Interviewer: What is the target, and where is the site?

Designer: It is an HTH arsR-type domain-containing protein. The binder, a nanobody, covers parts of several helices, a connecting loop and the C-terminal tail. All structures and outcomes here are predicted by a model, and none is measured.

Interviewer: The target sequence is: MWPMSFEIPDREEIDLSLVLHALSDPQRRGIVAELALSEEPRPCGSFAPEITKSTRTHHFRVLREAGLVEQWKEGTSKMSRLRRDDIDARFPGLLDSVLAAPVVI

The starting nanobody is: QVQLQESGGGLVQPGGSLRLSCAASGFTFSSSAMYWVRQAPEKGLEWVSTISYRGGSTYYKDSVKGRFTVSRDNAKNTLYLQMNSLKPEDAAQYYCARFEVDKERMRYQYYRGQGTQVTVSS

Predicted starting complex, target first:
Amino acid sequence: MWPMSFEIPDREEIDLSLVLHALSDPQRRGIVAELALSEEPRPCGSFAPEITKSTRTHHFRVLREAGLVEQWKEGTSKMSRLRRDDIDARFPGLLDSVLAAPVVI
Amino acid sequence: QVQLQESGGGLVQPGGSLRLSCAASGFTFSSSAMYWVRQAPEKGLEWVSTISYRGGSTYYKDSVKGRFTVSRDNAKNTLYLQMNSLKPEDAAQYYCARFEVDKERMRYQYYRGQGTQVTVSS
């Protein structure tokens, strides 16, 4: 049984403290960085597959409730997308700064 | 140091095939999920495929499903991408990638190689 729906905030309801809390965890920053690699939705299992399903579900809940991620079903797959336009509109430059992780070799 | 080296790109006709390889060193490859990403000149970096550390779970962007197959050989520290039925829109620089999360240092890092070019001429 799919759990009861959790409301996601409308753009105007997105709270900075919740966004910063969601992004304080390095695993969640990694998930957001992976989400940023594609404009199209991706199945939830394709993100950070080395962590447990329950841990991944928890992290996505925190991201969704903060307004960073939206999720829905397409057929049998649970799809996820970064709410880039909403976050950029509410907090210009915030995601760009967070996503500027070094690529070093 | 983490090193990722892609190879196997080239020029093919539409409908052709290529097999990309990624040689990995400097980390425990068999404990890391691996990713293929690509970049075309007019687009940013784009996710193509994910494979779990044992190879038991594979994921693909919709436009490549059924045409591309990601695999890994953990004994050889090598990641592969078999690309069949190539289309002009698949032309890009292809990178293998690794995302690392270090909870003790509160960091994540993204690693990729220099990439290998896939060109599909019409």

Numbering is sequential along each chain, with no antibody scheme. Each candidate is a swap in the template, our best binder so far. What does F99→R in CDR3 do?

Designer: It ranks far worse. Phenylalanine rests against target E34 and L37, whereas with arginine the model cannot place the binder reliably. Despite the nearby acid, this spot seems to need a hydrophobic side chain.

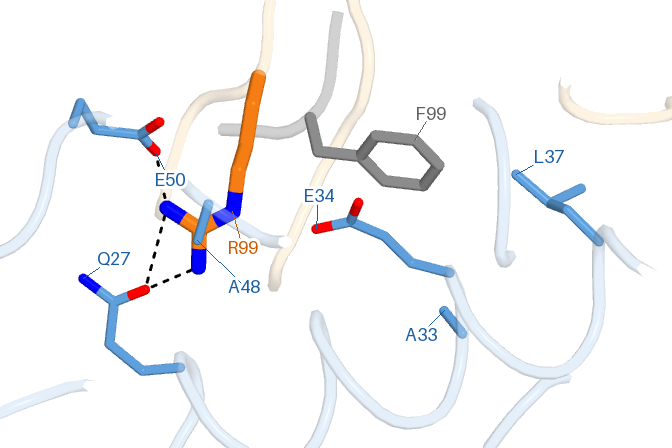
F99→R near target E34 and L37, with the old side chain gray, the new one orange and target residues blue. Only one of the repeated predictions is pictured each time, with dashes for its possible hydrogen bonds; a bond that most other predictions lack is treated as absent in the text.

Interviewer: And M106→G, in the same loop?

Designer: The ranking hardly moves. Packing against target P26 goes, but the backbone hydrogen bond to target R29, which needs no side chain, survives.

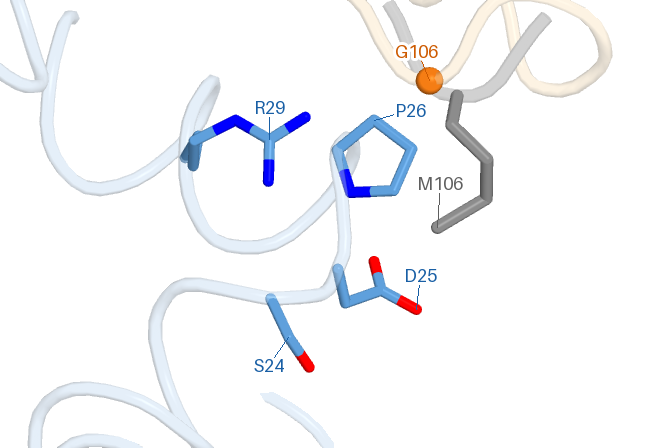
M106→G near target P26 and R29.

Interviewer: What about Y59→D in CDR2?

Designer: It is a poorer predicted binder. Tyrosine lies against target G45 and S46 and hydrogen-bonds to the G45 backbone; aspartate keeps only the G45 packing. The binder shifts, and its K61 loses a salt bridge to target E40.

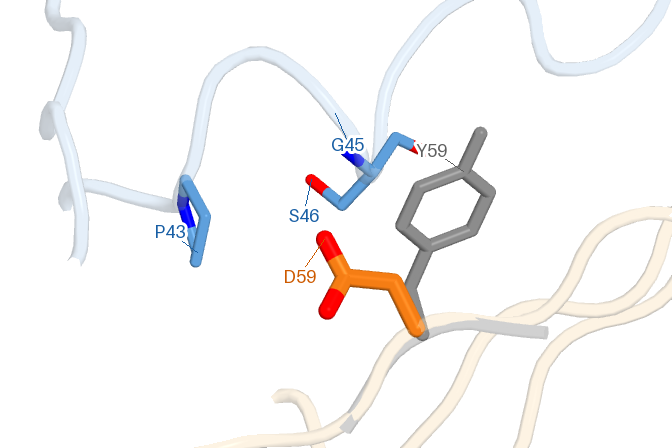
Y59→D near target G45 and S46, with the old binder overlaid on the new pose.

Interviewer: How does K103→Y in CDR3 fare?

Designer: It ranks better and becomes the template. Lysine has no lasting partner, while tyrosine hydrogen-bonds to target D25 and leans on D25 and P26. An aromatic ring with a hydroxyl plausibly suits a proline beside an acid.

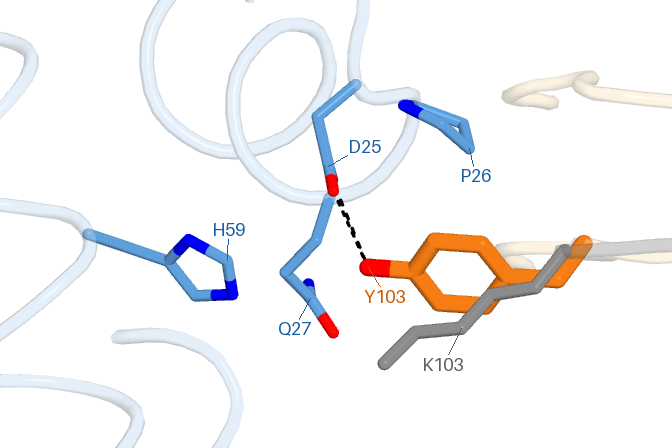
K103→Y near target D25 and P26.

Interviewer: And Y110→I, further along CDR3?

Designer: The modelled interaction gets stronger, so this swap is kept. Isoleucine gives up target L37 but retains packing against V103 and backbone hydrogen bonds with P102 and V104 in the target's tail. Binder W47 now packs against L37, which may compensate, though the contacts don't clearly explain the gain.

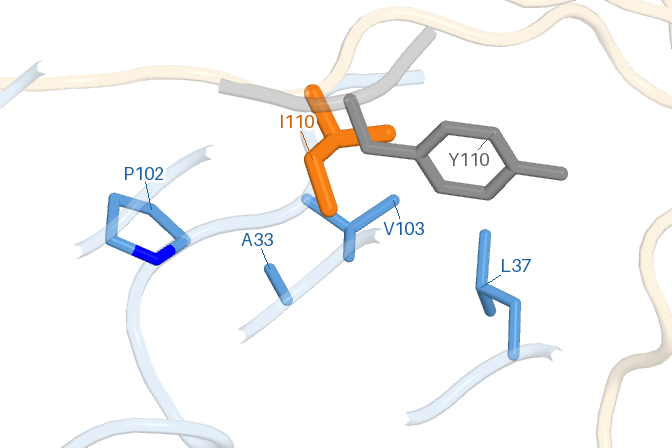
Y110→I near target L37, P102 and V103.

Interviewer: What happens with Y35→F in CDR1?

Designer: It is far less likely to bind, by the model. Tyrosine hydrogen-bonds to target E34 and the backbone of target A48. Phenylalanine lacks only the hydroxyl, yet no dependable complex emerges, suggesting those bonds anchor the binder.

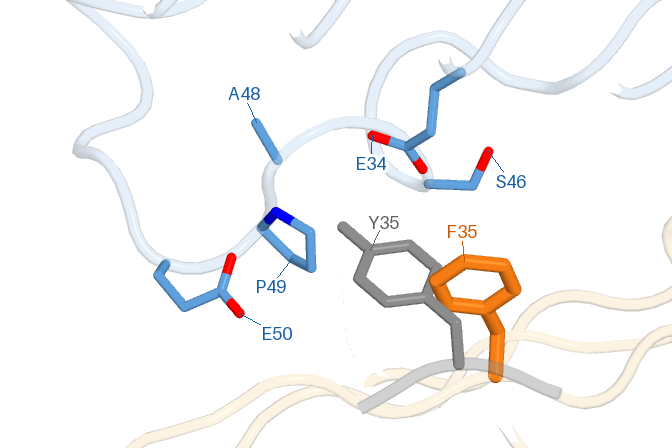
Y35→F near target E34 and A48.

Interviewer: And Q109→E in CDR3?

Designer: It ranks about level, and the template stays. Glutamine touches target P102 and glutamate finds no regular partner, so that contact looks dispensable.

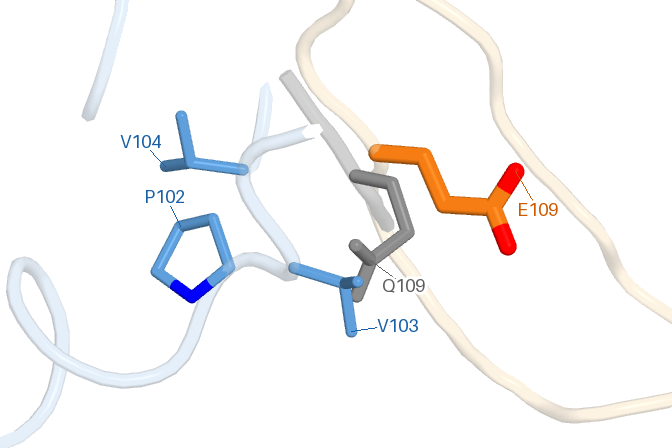
Q109→E near target P102 and V104.

Interviewer: R107→D reverses a CDR3 charge. What follows?

Designer: Predicted binding is essentially unchanged. Either residue only grazes target P26 and R29, which probably leaves the charge little influence.

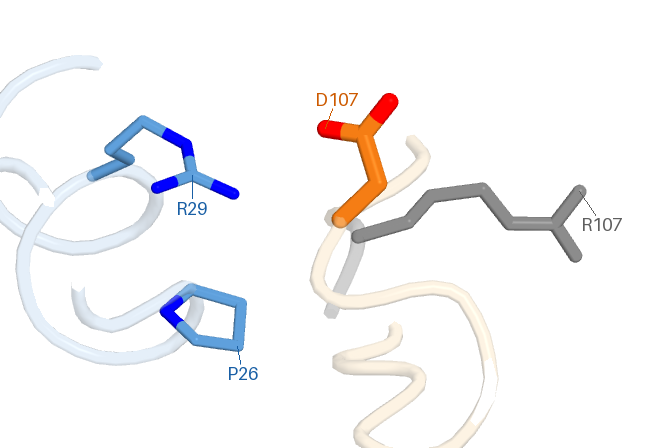
R107→D near target P26 and R29.

Interviewer: How about I110→L?

Designer: It ranks much the same, so isoleucine stays. Leucine keeps the backbone bond to target V104, without the bond to P102 or packing against V103. The target's tail apparently tolerates some variation.

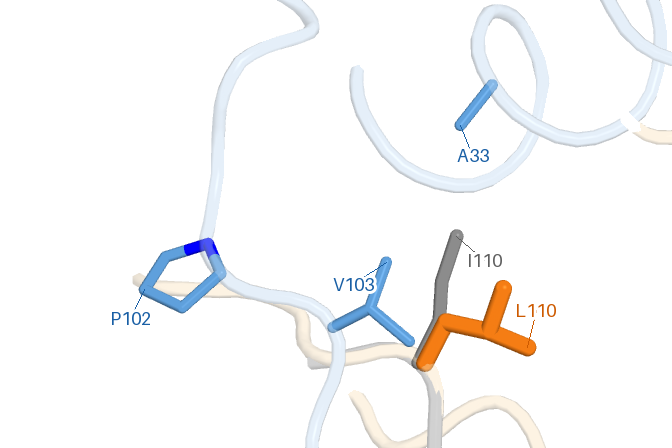
I110→L near target P102 and V103.

Interviewer: And V101→H in CDR3?

Designer: That candidate is predicted to bind far worse. Valine fits against target P26 and Q27; with histidine, the binder's placement becomes uncertain. The larger, more polar ring may not fit against this helix.

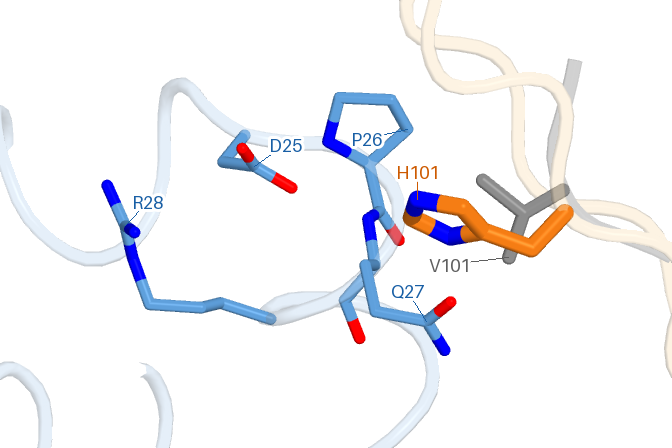
V101→H near target P26 and Q27, overlaid on the earlier design's pose.

Interviewer: What does M106→I do?

Designer: It ranks far worse. Like methionine, isoleucine touches target P26 and bonds through its backbone to target R29. Binder I110 loses contact with target V103, but that scarcely explains so large a drop.

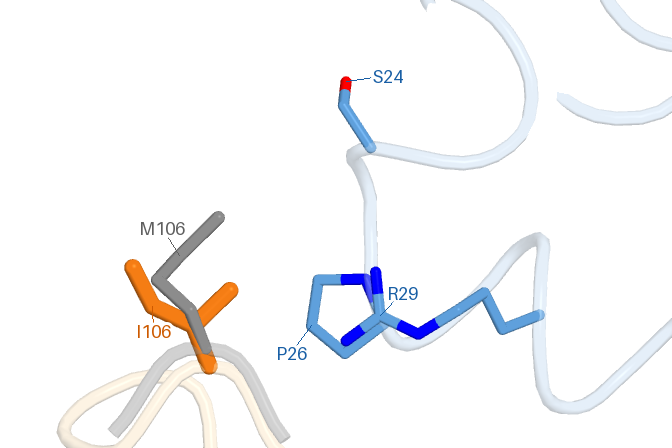
M106→I near target P26 and R29.

Interviewer: And M106→D?

Designer: The modelled interaction holds steady, and methionine remains. Aspartate trades packing against target P26 for a salt bridge to target R29, perhaps an even exchange, and keeps the backbone bond. Binder I110 loses target V103 here too, so that loss alone cannot explain the isoleucine result.

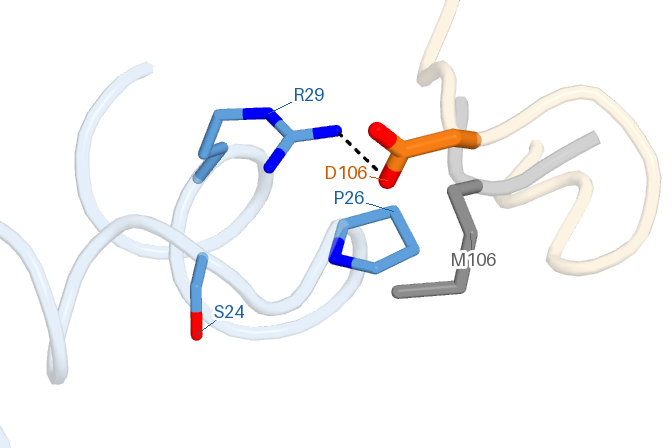
M106→D near target P26 and R29.

Interviewer: What about M106→G on the current template?

Designer: Here it makes a far poorer predicted binder. Glycine again keeps the bond to target R29 and loses target P26, while binder R112 parts from target I105. This swap is neutral without K103→Y + Y110→I, so the loop may now tolerate flexibility less well, but the contacts leave the cause open.

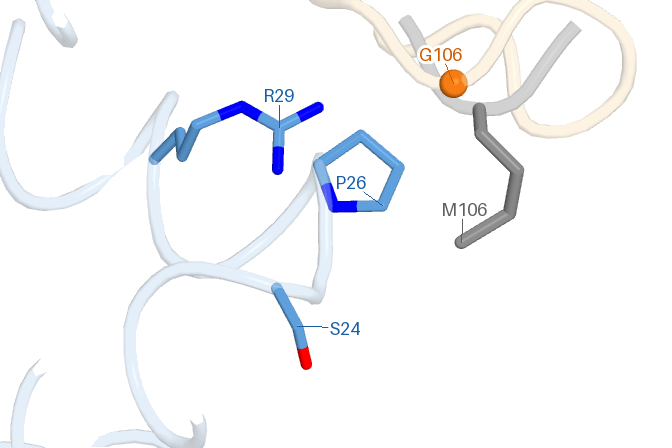
M106→G near target S24, P26 and R29.

Interviewer: How does A33→G in the binder's CDR1 fare?

Designer: It is predicted to bind better and joins the template. Alanine presses against target P49, whereas glycine just brushes P49 and E50. Binder T50 regains packing against target S46, so removing the methyl may let that target loop settle closer.

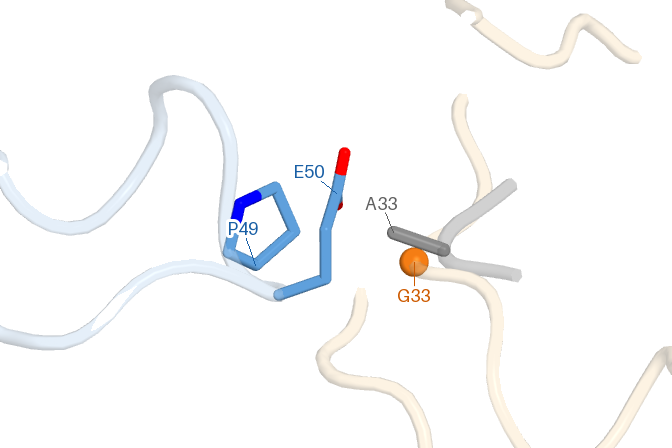
A33→G near target P49 and E50.

Interviewer: And T50→E in CDR2?

Designer: The modelled interaction gets much weaker. Threonine hydrogen-bonds to the backbone of target S46 and nestles against S46 and P49. Glutamate yields no trustworthy arrangement, probably because a long, charged side chain suits this close fit poorly.

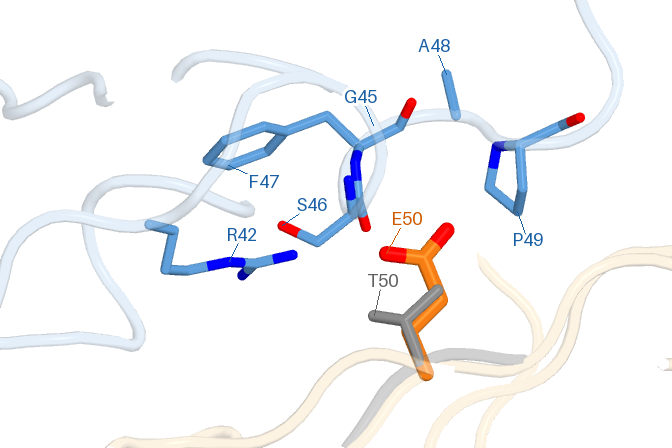
T50→E near target S46 and P49, overlaid on the earlier design's pose.

Interviewer: What about E104→T in CDR3?

Designer: The rank is about the same. Neither residue makes lasting contact with the target, and the template keeps glutamate.

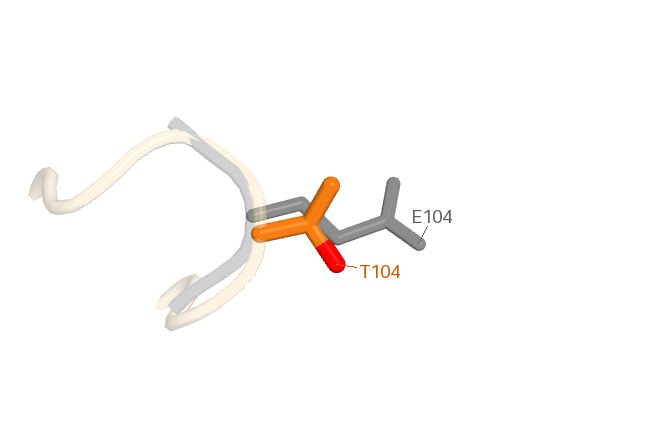
E104→T, with no target residue close enough to draw.

Interviewer: And Q109→T?

Designer: This candidate is more likely to bind, by the model, and becomes the template. Both residues lie against target V104, but neighbouring binder I110 regains its backbone bond to target P102. Beta-branched threonine favors an extended backbone, which may help CDR3 pair with the tail.

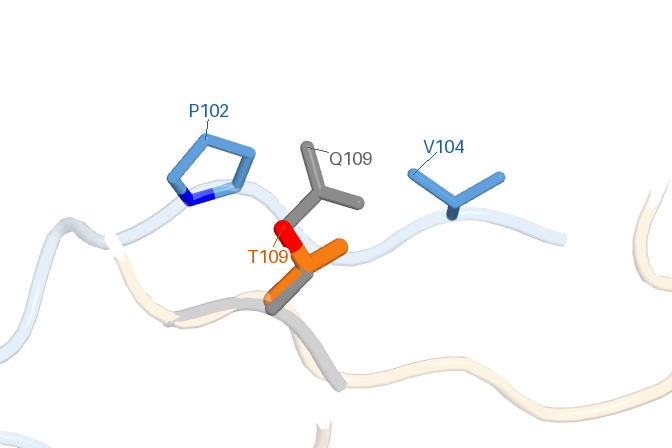
Q109→T near target P102 and V104.

Interviewer: What does Y53→S in CDR2 do?

Designer: It ranks alongside the template and is not kept. Tyrosine only skims target P49 and E50, and serine makes no consistent contact, so the ring seems to contribute little.

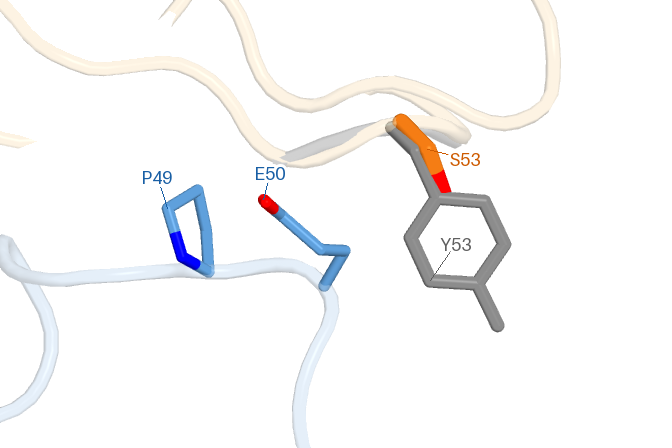
Y53→S near target P49 and E50.

Interviewer: And Y103→N?

Designer: It ranks worse. Tyrosine hydrogen-bonds to target D25 and covers D25, P26 and Q27, while asparagine hardly reaches P26. Contacts along the target's tail also rearrange. A short polar group apparently cannot replace the ring's reach and surface.

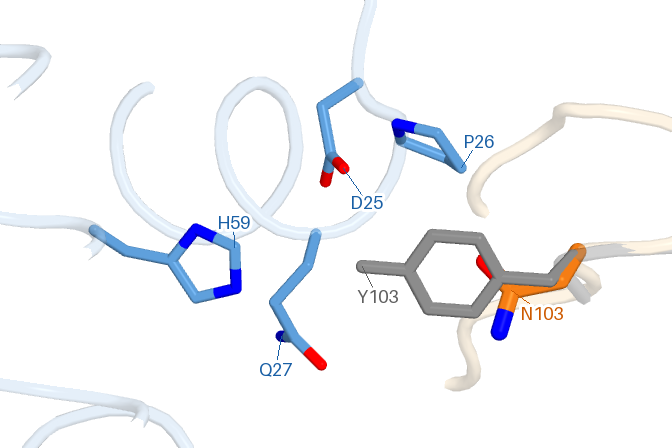
Y103→N near target D25, P26 and Q27.

Interviewer: Which design ranks best overall?

Designer: The one carrying A33→G + K103→Y + Q109→T + Y110→I. It ranks far better than the start, and the model is confident in its interface. Its sequence is: QVQLQESGGGLVQPGGSLRLSCAASGFTFSSSGMYWVRQAPEKGLEWVSTISYRGGSTYYKDSVKGRFTVSRDNAKNTLYLQMNSLKPEDAAQYYCARFEVDYERMRYTIYRGQGTQVTVSS

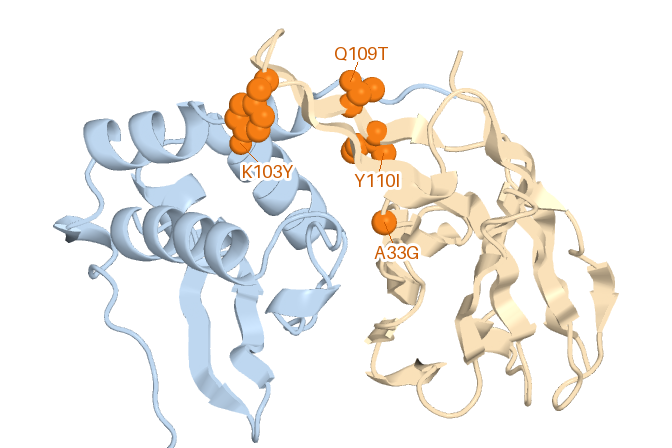
The final complex, with the target pale blue, the binder pale orange and side chains that differ from the start as orange spheres.

Interviewer: So what does this target want from a binder?

Designer: At the centre, the predictions favor binder Y35, with its hydroxyl, against target E34 and A48, and hydrophobic binder F99 against target E34 and L37. The target stretch from G45 to P49 suits a compact threonine at binder position 50, tyrosine at 59 and glycine at 33. The framework's L45 and W47 meet target L37, and its K61 pairs with target E40, though no swap tests them.

In CDR3, the predictions favor small, hydrophobic V101 and aromatic Y103 over target D25 to Q27. Along the target's tail they prefer backbone pairing, with threonine at binder position 109 and an aliphatic residue at 110.

They disfavor arginine at binder position 99, acids at 50 or 59, histidine at 101, asparagine at 103 and losing the hydroxyl at 35. Position 106 accepts methionine or aspartate, but isoleucine is costly and glycine depends on context. Positions 53, 104 and 107 appear tolerant of the swaps tried.